Designing a Small Helical Binder for a Head Decoration Protein

The starting design is a 68-residue minibinder with three helices, modelled against the head decoration protein of Oligoflexus, or possibly one domain of it. The structures, like every gain or loss in binding described here, come from computation, and none has been confirmed by measurement.

Target sequence: MSYDYQPSWRTAGEHRPAFIHRGNFPARRDSVTIEKGQKLTAGAILGRKTASGKYVLCSKTAKDGTAIADGSEKPVCILQHEIDATDADRKVLVFRTGAFLGLDLNVGSGHTISSVEEDLIPRCIFIDKGED

Starting binder: SEYFDSEESERLLKLFEKAEEKVGLEKTLEALKYAYREMQENGEGFDKETLKNFERLIRYFEKKLEEQ

The predicted pose of the binder on its target:
Amino acid sequence: MSYDYQPSWRTAGEHRPAFIHRGNFPARRDSVTIEKGQKLTAGAILGRKTASGKYVLCSKTAKDGTAIADGSEKPVCILQHEIDATDADRKVLVFRTGAFLGLDLNVGSGHTISSVEEDLIPRCIFIDKGED
Amino acid sequence: SEYFDSEESERLLKLFEKAEEKVGLEKTLEALKYAYREMQENGEGFDKETLKNFERLIRYFEKKLEEQ
């Protein structure tokens, strides 16, 4: 195994996506499994299904309008890079902590950036919405 | 006295005071304790000063909770 594992508590350097991390708080990265069928863009706010441990776009309502209650309706982390998991589960890097511009983030149906913000604070994910 | 007298400690204090305004003392302490635990268990590269800053922040906010 490589000894080059590094915790993601350092502020992102010169080669970071310009829109995702602001550097106001250390970013911790982790690897998670995106569930088959997901196609996600960078900055997607993710939830975790309790039963499978797999991650999906954090949504409050399903396509048919019913409430999501499998655990993934609660925001837990932020996707670093876009990923197409249409055909298979995919392992990806996520931010578990950090400070982010709200304009760089996205959520699923039934959520807004404001509706997920308070649930992310206990996880040390802080969203700057660009307003005083 | 638990003065926050470095640039980093002052920035962290302001960040968590803003968190307190949004989610209250209990959830702010939850965030602080989570960060502290993660640094102890997974924090290769974090120095002792950073850990001490989080210890001071936890004590500061615990005192505020006790005074309510």

The binder's first helix lays Leu12, Leu15 and Phe16 against a hydrophobic patch around the target's Phe25 and Phe126, and Phe54 joins them from the third helix. The second helix rests on the target's Pro122 and Arg123. Two salt bridges link the binder's Lys22 and Glu38 to the target's Glu117 and Arg28, respectively.

Each trial mutates the best binder so far, called the parent sequence, and only an improvement replaces it.

Trial 1. The binder's Val23, in the first helix, packs against the target's Glu118 and Ile121, while its loop residue Phe46 lies on the target's Trp9. Do V23R and F46L make a weaker binder?

Result: Yes, far weaker by prediction, with no reliable pose. A long, charged arginine may sit badly against isoleucine, and leucine offers tryptophan less surface than an aromatic ring does. Either could be responsible.

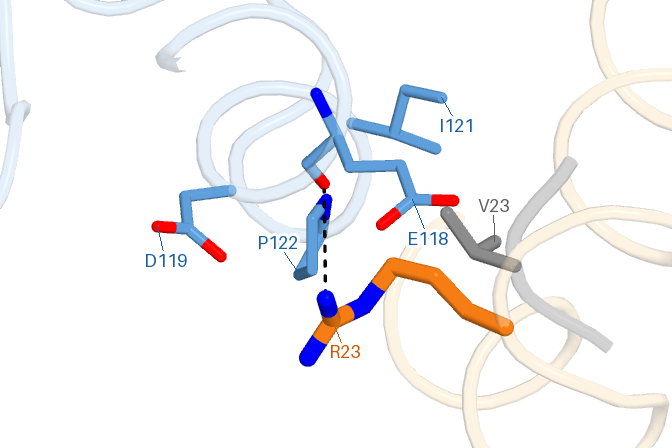
V23R beside the target's Glu118, Asp119, Ile121 and Pro122, with the old side chain gray, the new one orange and target residues blue. In every panel, a dashed line is a polar contact in that particular model; some don't hold up in repeat predictions, and the text doesn't count them.

Trial 2. The binder's Leu15 rests on the target's Phe25 and Phe126, and Val23 on its Glu118 and Ile121. How do L15K and V23L look for binding?

Result: Poor; predicted binding deteriorates. Lys15 still meets both rings and adds a salt bridge to the target's Asp128, while Leu23 touches the target's Ile121 and Pro122. The binder shifts, however, taking its Lys27 and Glu30 off that proline. The bridge may not repay the cost of placing a charge beside a hydrophobic patch.

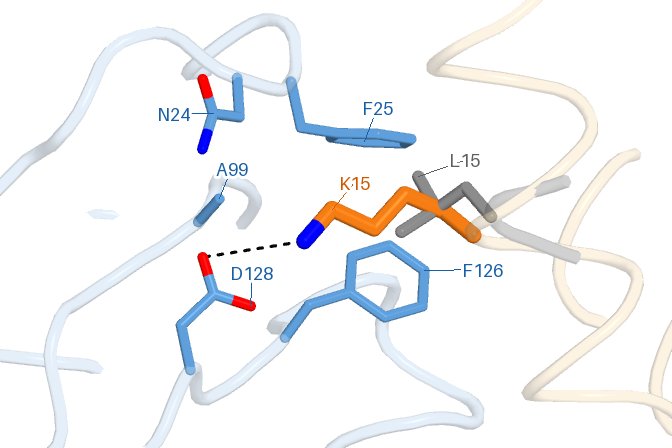
L15K with the target's Phe25, Phe126 and Asp128.

Trial 3. In the binder's first helix, Ala19 grazes the target's Ile121 and Phe126, and Lys22 contacts the target's Ile121 and pairs with its Glu117. Should A19W with K22F be considered a downgrade from the parent sequence?

Result: Yes, a large predicted downgrade, and the binder's placement becomes uncertain. Tryptophan may be too bulky for alanine's space, and phenylalanine cannot keep the salt bridge.

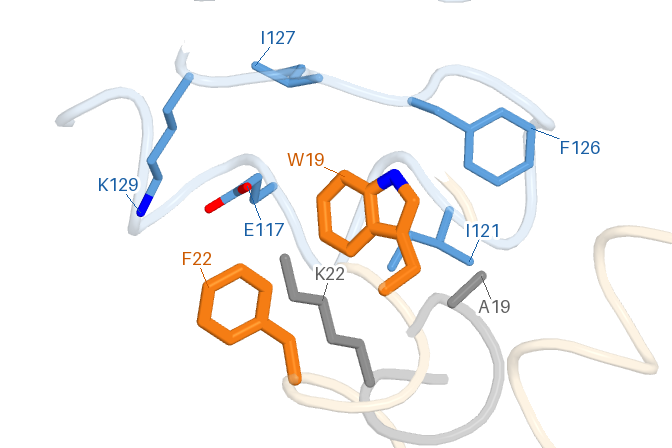
A19W and K22F near the target's Glu117, Ile121 and Phe126.

Trial 4. A19E replaces the same alanine near the target's Ile121 and Phe126, and G43S changes a binder loop glycine with no steady target contact. What happens to binding?

Result: It likely falls sharply, and no trustworthy pose emerges. A carboxylate would be costly to bury against nonpolar side chains. Together with the tryptophan variant, this suggests that position 19 suits something small and nonpolar, though neither mutation is tested alone.

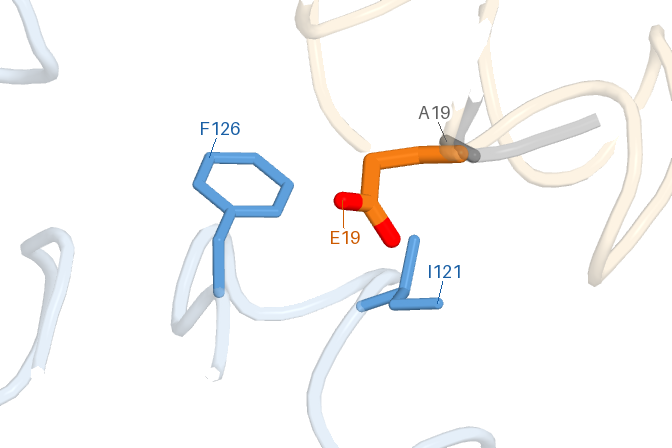
A19E next to the target's Ile121 and Phe126.

Trial 5. The binder's Ala31, in the second helix, sits on the target's Pro122, while its loop residue Glu44 has no lasting contact. How do A31M and E44Y alter the interaction?

Result: The predicted interaction is greatly diminished, leaving no dependable complex to inspect. Methionine's long side chain may fit poorly here, or tyrosine may disturb the loop.

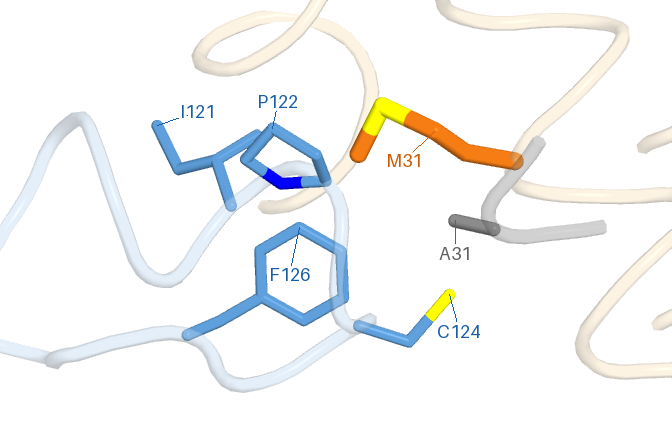
A31M among the target's Ile121, Pro122, Cys124 and Phe126.

Trial 6. L15K again replaces the leucine on the target's Phe25 and Phe126, now with G43E at the binder's noncontacting glycine. Is this a weaker binder?

Result: Yes, it is predicted to be weaker. Lys15 keeps both ring contacts and again bridges to the target's Asp128, while Glu43 finds no partner. The pose shifts and adds contacts along the second helix. Two losses with different companion mutations cast suspicion on the lysine.

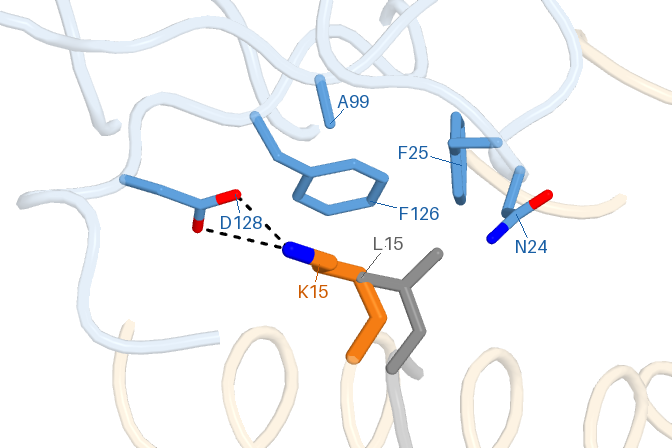
L15K near the target's Phe25, Phe126 and Asp128.

Trial 7. The binder's Lys22 touches the target's Ile121 and bridges to its Glu117, and the binder's Tyr34, in the second helix, leans on the target's Arg123. How do K22Y and Y34V look?

Result: Very poor; predicted binding collapses, with no credible pose. Both aromatic replacements of Lys22 accompany large losses, which fits a need for positive charge beside this acidic stretch. Valine also gives up tyrosine's reach and is less suited to a helix.

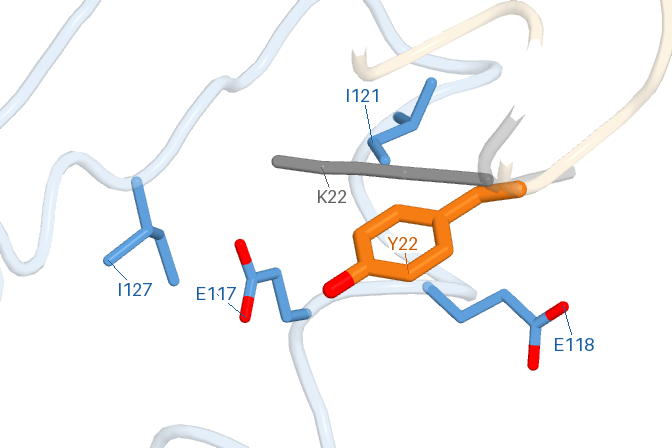
K22Y by the target's Glu117, Glu118 and Ile121.

Trial 8. The binder's Lys27, in the second helix, packs against the target's Pro122, and its loop residue Asn42 just brushes the target's Arg28. Is K27E with N42Q a downgrade?

Result: Yes, a predicted downgrade. Gln42 lies more fully against the arginine, but the pose shifts, Glu27 hardly reaches the proline and the binder's Glu30 leaves it. That loosening may outweigh the gain in the loop.

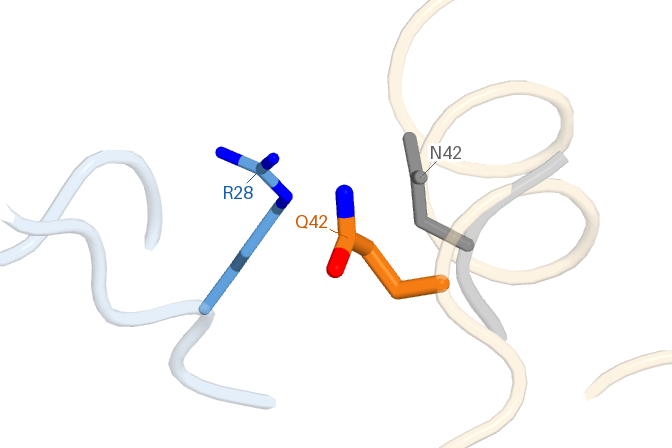
N42Q beside the target's Arg28.

Trial 9. The binder's Arg11, in the first helix, has no steady target contact, and its Asn42 only skims the target's Arg28. What happens to binding with R11T and N42S?

Result: It likely goes down. Thr11 and Ser42 make only glancing contact with the target's Asn24 and Arg28, respectively. The binder's loop gains contacts, including a hydrogen bond from Glu44 to the backbone of the target's Arg29, but its Lys27 and Glu30 leave the target's Pro122. The mutated residues' own contacts do not explain the loss.

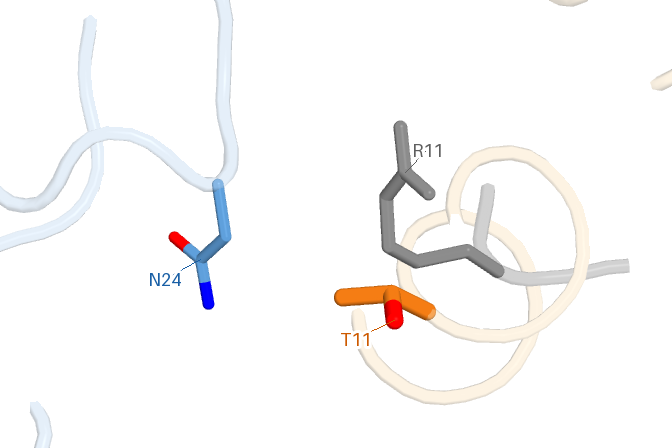
R11T near the target's Asn24.

Trial 10. The binder's Ala35, in the second helix, lightly touches the target's Cys124, while its Glu44 has no steady partner. How do A35S and E44Q alter the interaction?

Result: It is greatly diminished in the prediction. Ser35 grazes the target's Phe25 and Cys124, and Gln44 settles against its Arg28. The binder shifts, and its Lys27, Glu30 and Tyr34 lose their hold on the target's Pro122 and Arg123. A hydroxyl may be unwelcome in this nonpolar spot, although losing Glu44 is also common to two large setbacks.

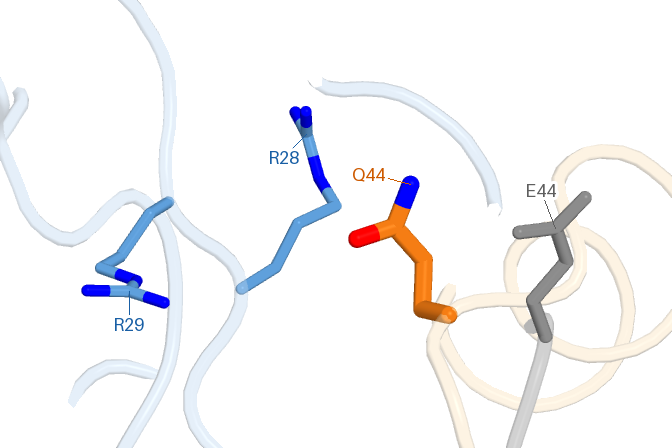
E44Q with the target's Arg28 and Arg29, the old binder laid onto the new pose.

Trial 11. The binder's Phe16 nestles against the target's Phe25, Cys124 and Phe126, whereas its Arg11 makes no steady contact. Do R11S and F16W make a weaker binder?

Result: Yes, much weaker by prediction, and the pose is unresolved. Tryptophan's larger ring system may overfill a space that phenylalanine already fits, though serine could contribute too.

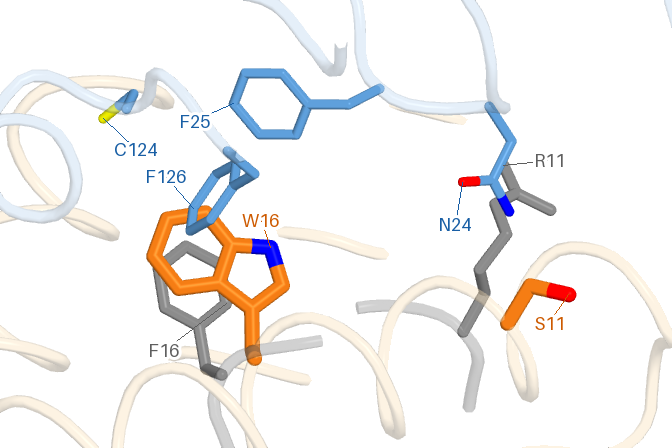
F16W and R11S with the target's Asn24, Phe25, Cys124 and Phe126.

Trial 12. In the binder's loop, Asn42 brushes the target's Arg28 and Gly43 has no regular contact. How do N42M and G43Y look?

Result: Unremarkable, with predicted binding about the same, so the starting design remains the parent sequence. Met42 reaches the target's Trp9, while Tyr43 finds no partner. These positions seem able to accept bulk without profiting from it.

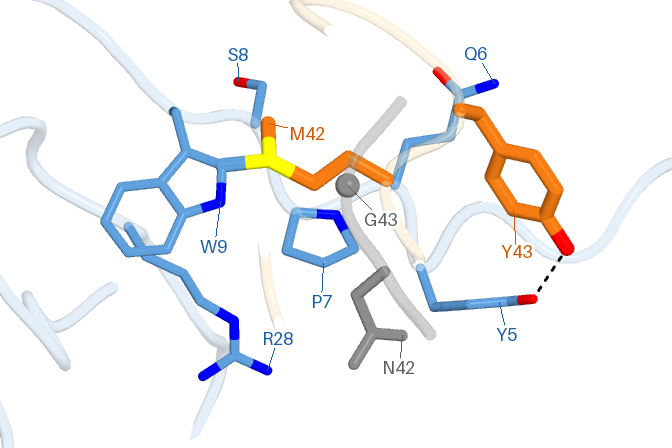
N42M and G43Y near the target's Trp9 and Arg28.

Trial 13. The binder's Leu15 lies on the target's Phe25 and Phe126, and its Glu38, in the second helix, forms a salt bridge with the target's Arg28. Is L15Y with E38L a downgrade?

Result: No, a predicted upgrade, and both mutations enter the parent sequence. Tyr15 keeps both rings and extends to the target's Asn24 and Ala99. Leu38 packs against the arginine, and the shifted pose brings the binder's Arg11 onto the target's Asn24. A broad ring plausibly covers this patch better, and nonpolar packing may compensate for the lost bridge.

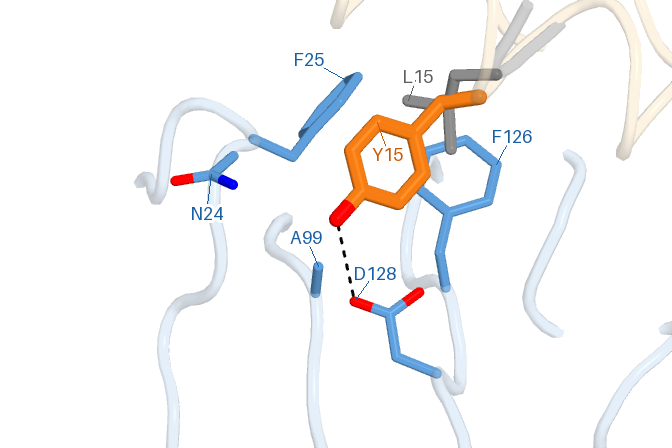
L15Y against the target's Asn24, Phe25, Ala99 and Phe126.

Trial 14. The binder's Arg11 now touches the target's Asn24, and its Phe16 still meets the target's Phe25, Cys124 and Phe126. What happens with R11F and F16Y?

Result: Binding likely drops steeply, with no convincing pose. Tyrosine's hydroxyl may lack room or a hydrogen-bonding partner. Both larger rings at position 16 accompany large losses, but each comes with a mutation at position 11, so the cause remains open.

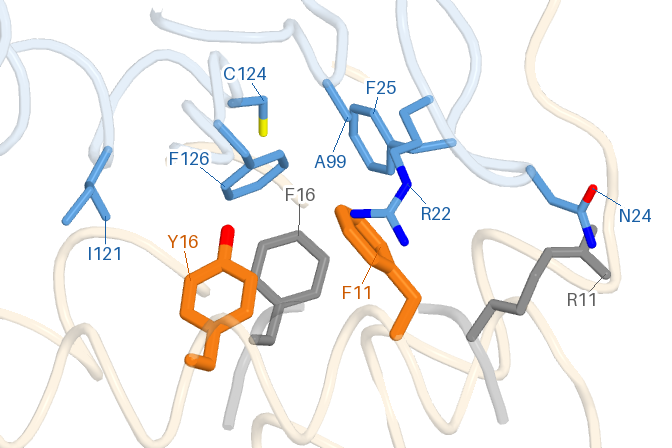
F16Y and R11F near the target's Asn24, Phe25, Cys124 and Phe126.

Trial 15. The binder's Leu12 packs against the target's Phe25 and Pro26, and its Tyr15 spans the target's Asn24, Phe25, Ala99 and Phe126. How do L12R and Y15L alter the interaction?

Result: The predicted interaction is diminished. Arg12 makes no steady contact, and Leu15 retains only the two phenylalanines. The binder's Phe16 also loses the target's Cys124. Both mutations uncover part of the patch, which probably explains the decline.

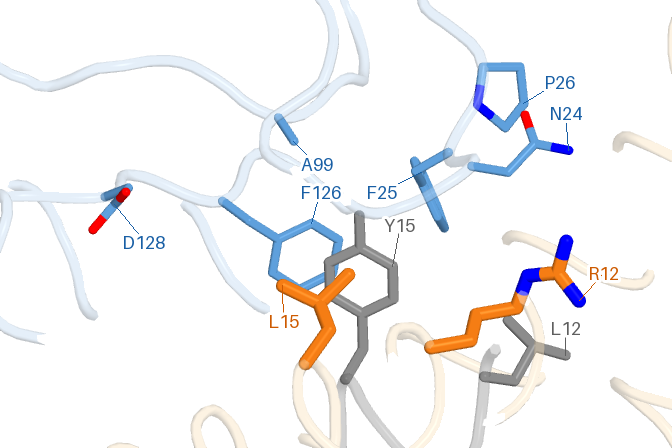
Y15L and L12R with the target's Asn24, Phe25, Pro26, Ala99 and Phe126.

Trial 16. The binder's Arg11 rests on the target's Asn24, and its Ala31 on the target's Pro122. Do R11T and A31L make a weaker binder?

Result: Not weaker; the prediction is stronger, and both join the parent sequence. Leu31 stays on the proline, while Thr11 just reaches the target's Arg22. As the pose shifts, the binder's Glu8 hydrogen-bonds to the target's Asn24, and its Lys18 replaces Lys22 as partner to the target's Glu117. Leucine may fill the space better than alanine, so size alone is unlikely to explain the methionine variant's loss. Thr11 earlier accompanied a decline, suggesting that context matters.

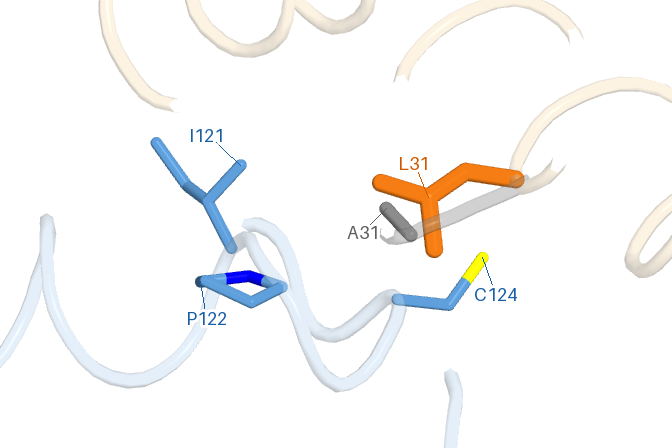
A31L beside the target's Ile121, Pro122 and Cys124.

Trial 17. The binder's Val23 now sits on the target's Pro122, and its Asn42 has no steady contact. How do V23L and N42S look?

Result: Promising; predicted binding improves, and both are carried forward. Leu23 remains on the proline and Ser42 stays clear of the target, so the contacts do not explain the gain. Leucine's greater preference for helices may help. Each mutation previously appeared in a losing pair, a reminder that such a loss cannot condemn both members.

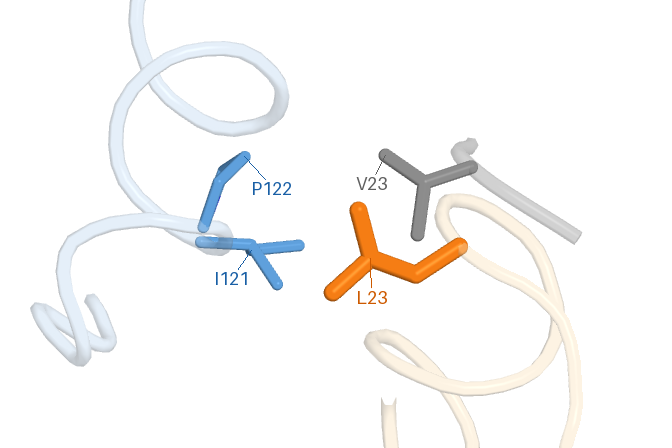
V23L next to the target's Ile121 and Pro122.

Trial 18. The binder's Lys18, in the first helix, pairs with the target's Glu117, and its Ala35 skims the target's Phe25, Pro26 and Cys124. Is K18R with A35L a downgrade?

Result: Yes, a predicted downgrade, so neither is kept. Arg18 holds the bridge and adds a hydrogen bond to the backbone of the target's Ile127, while Leu35 presses on all three of alanine's neighbours. Yet the binder's Lys22 loses a bridge to the target's Asp119, and its Leu38 leaves the target's Thr97. The added bulk may displace useful contacts nearby.

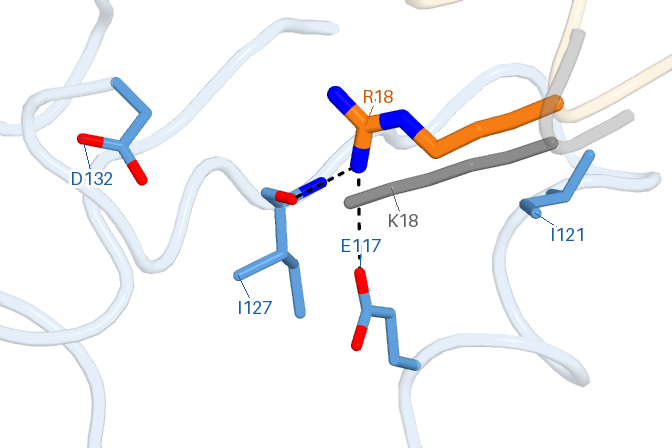
K18R with the target's Glu117 and Ile127.

The best design overall comes from trial 17 and carries R11T, L15Y, V23L, A31L, E38L and N42S. It is predicted to bind far better than the starting design, with a confidently modelled interface.

Final binder: SEYFDSEESETLLKYFEKAEEKLGLEKTLELLKYAYRLMQESGEGFDKETLKNFERLIRYFEKKLEEQ

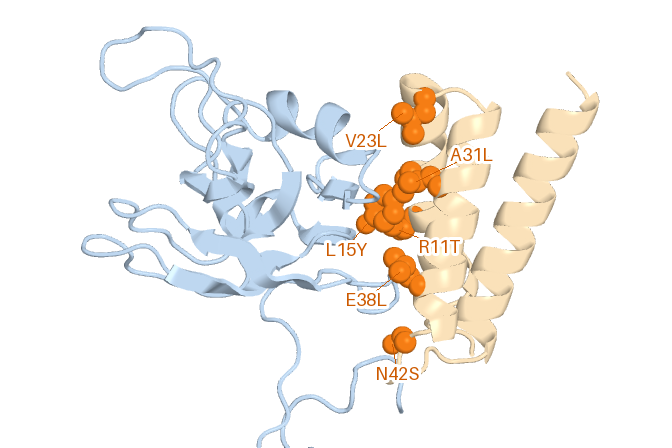
The whole final complex, with the target pale blue, the binder pale orange and side chains that differ from the start as orange spheres.

What does this target want from a binder? The predictions favor nonpolar and aromatic cover for its Phe25 and Phe126. The binder's Tyr15 and Phe16 meet both rings, Leu12, Phe46 and Phe54 add to the packing on the first, and Ala19 fits against the second. They also favor leucines at binder positions 23 and 31, against the target's Pro122, Ile121 and Cys124, and at position 38, against its Pro26, Arg28 and Thr97.

Around that core, the favored design points Lys18 and Lys22 at the target's acidic Glu117, Glu118 and Asp119, while the binder's Glu8 and Tyr34 hydrogen-bond to the target's Asn24 and Arg28, respectively.

With the caution that every mutation comes in a pair, the predictions argue against charge at binder positions 12, 15, 19 and 23, larger rings at 16, aromatics at 22, and trading the alanines at 19 and 35 for bulky or polar residues. They favor complete, well-fitted packing on the hydrophobic patch over an extra polar contact won at its expense.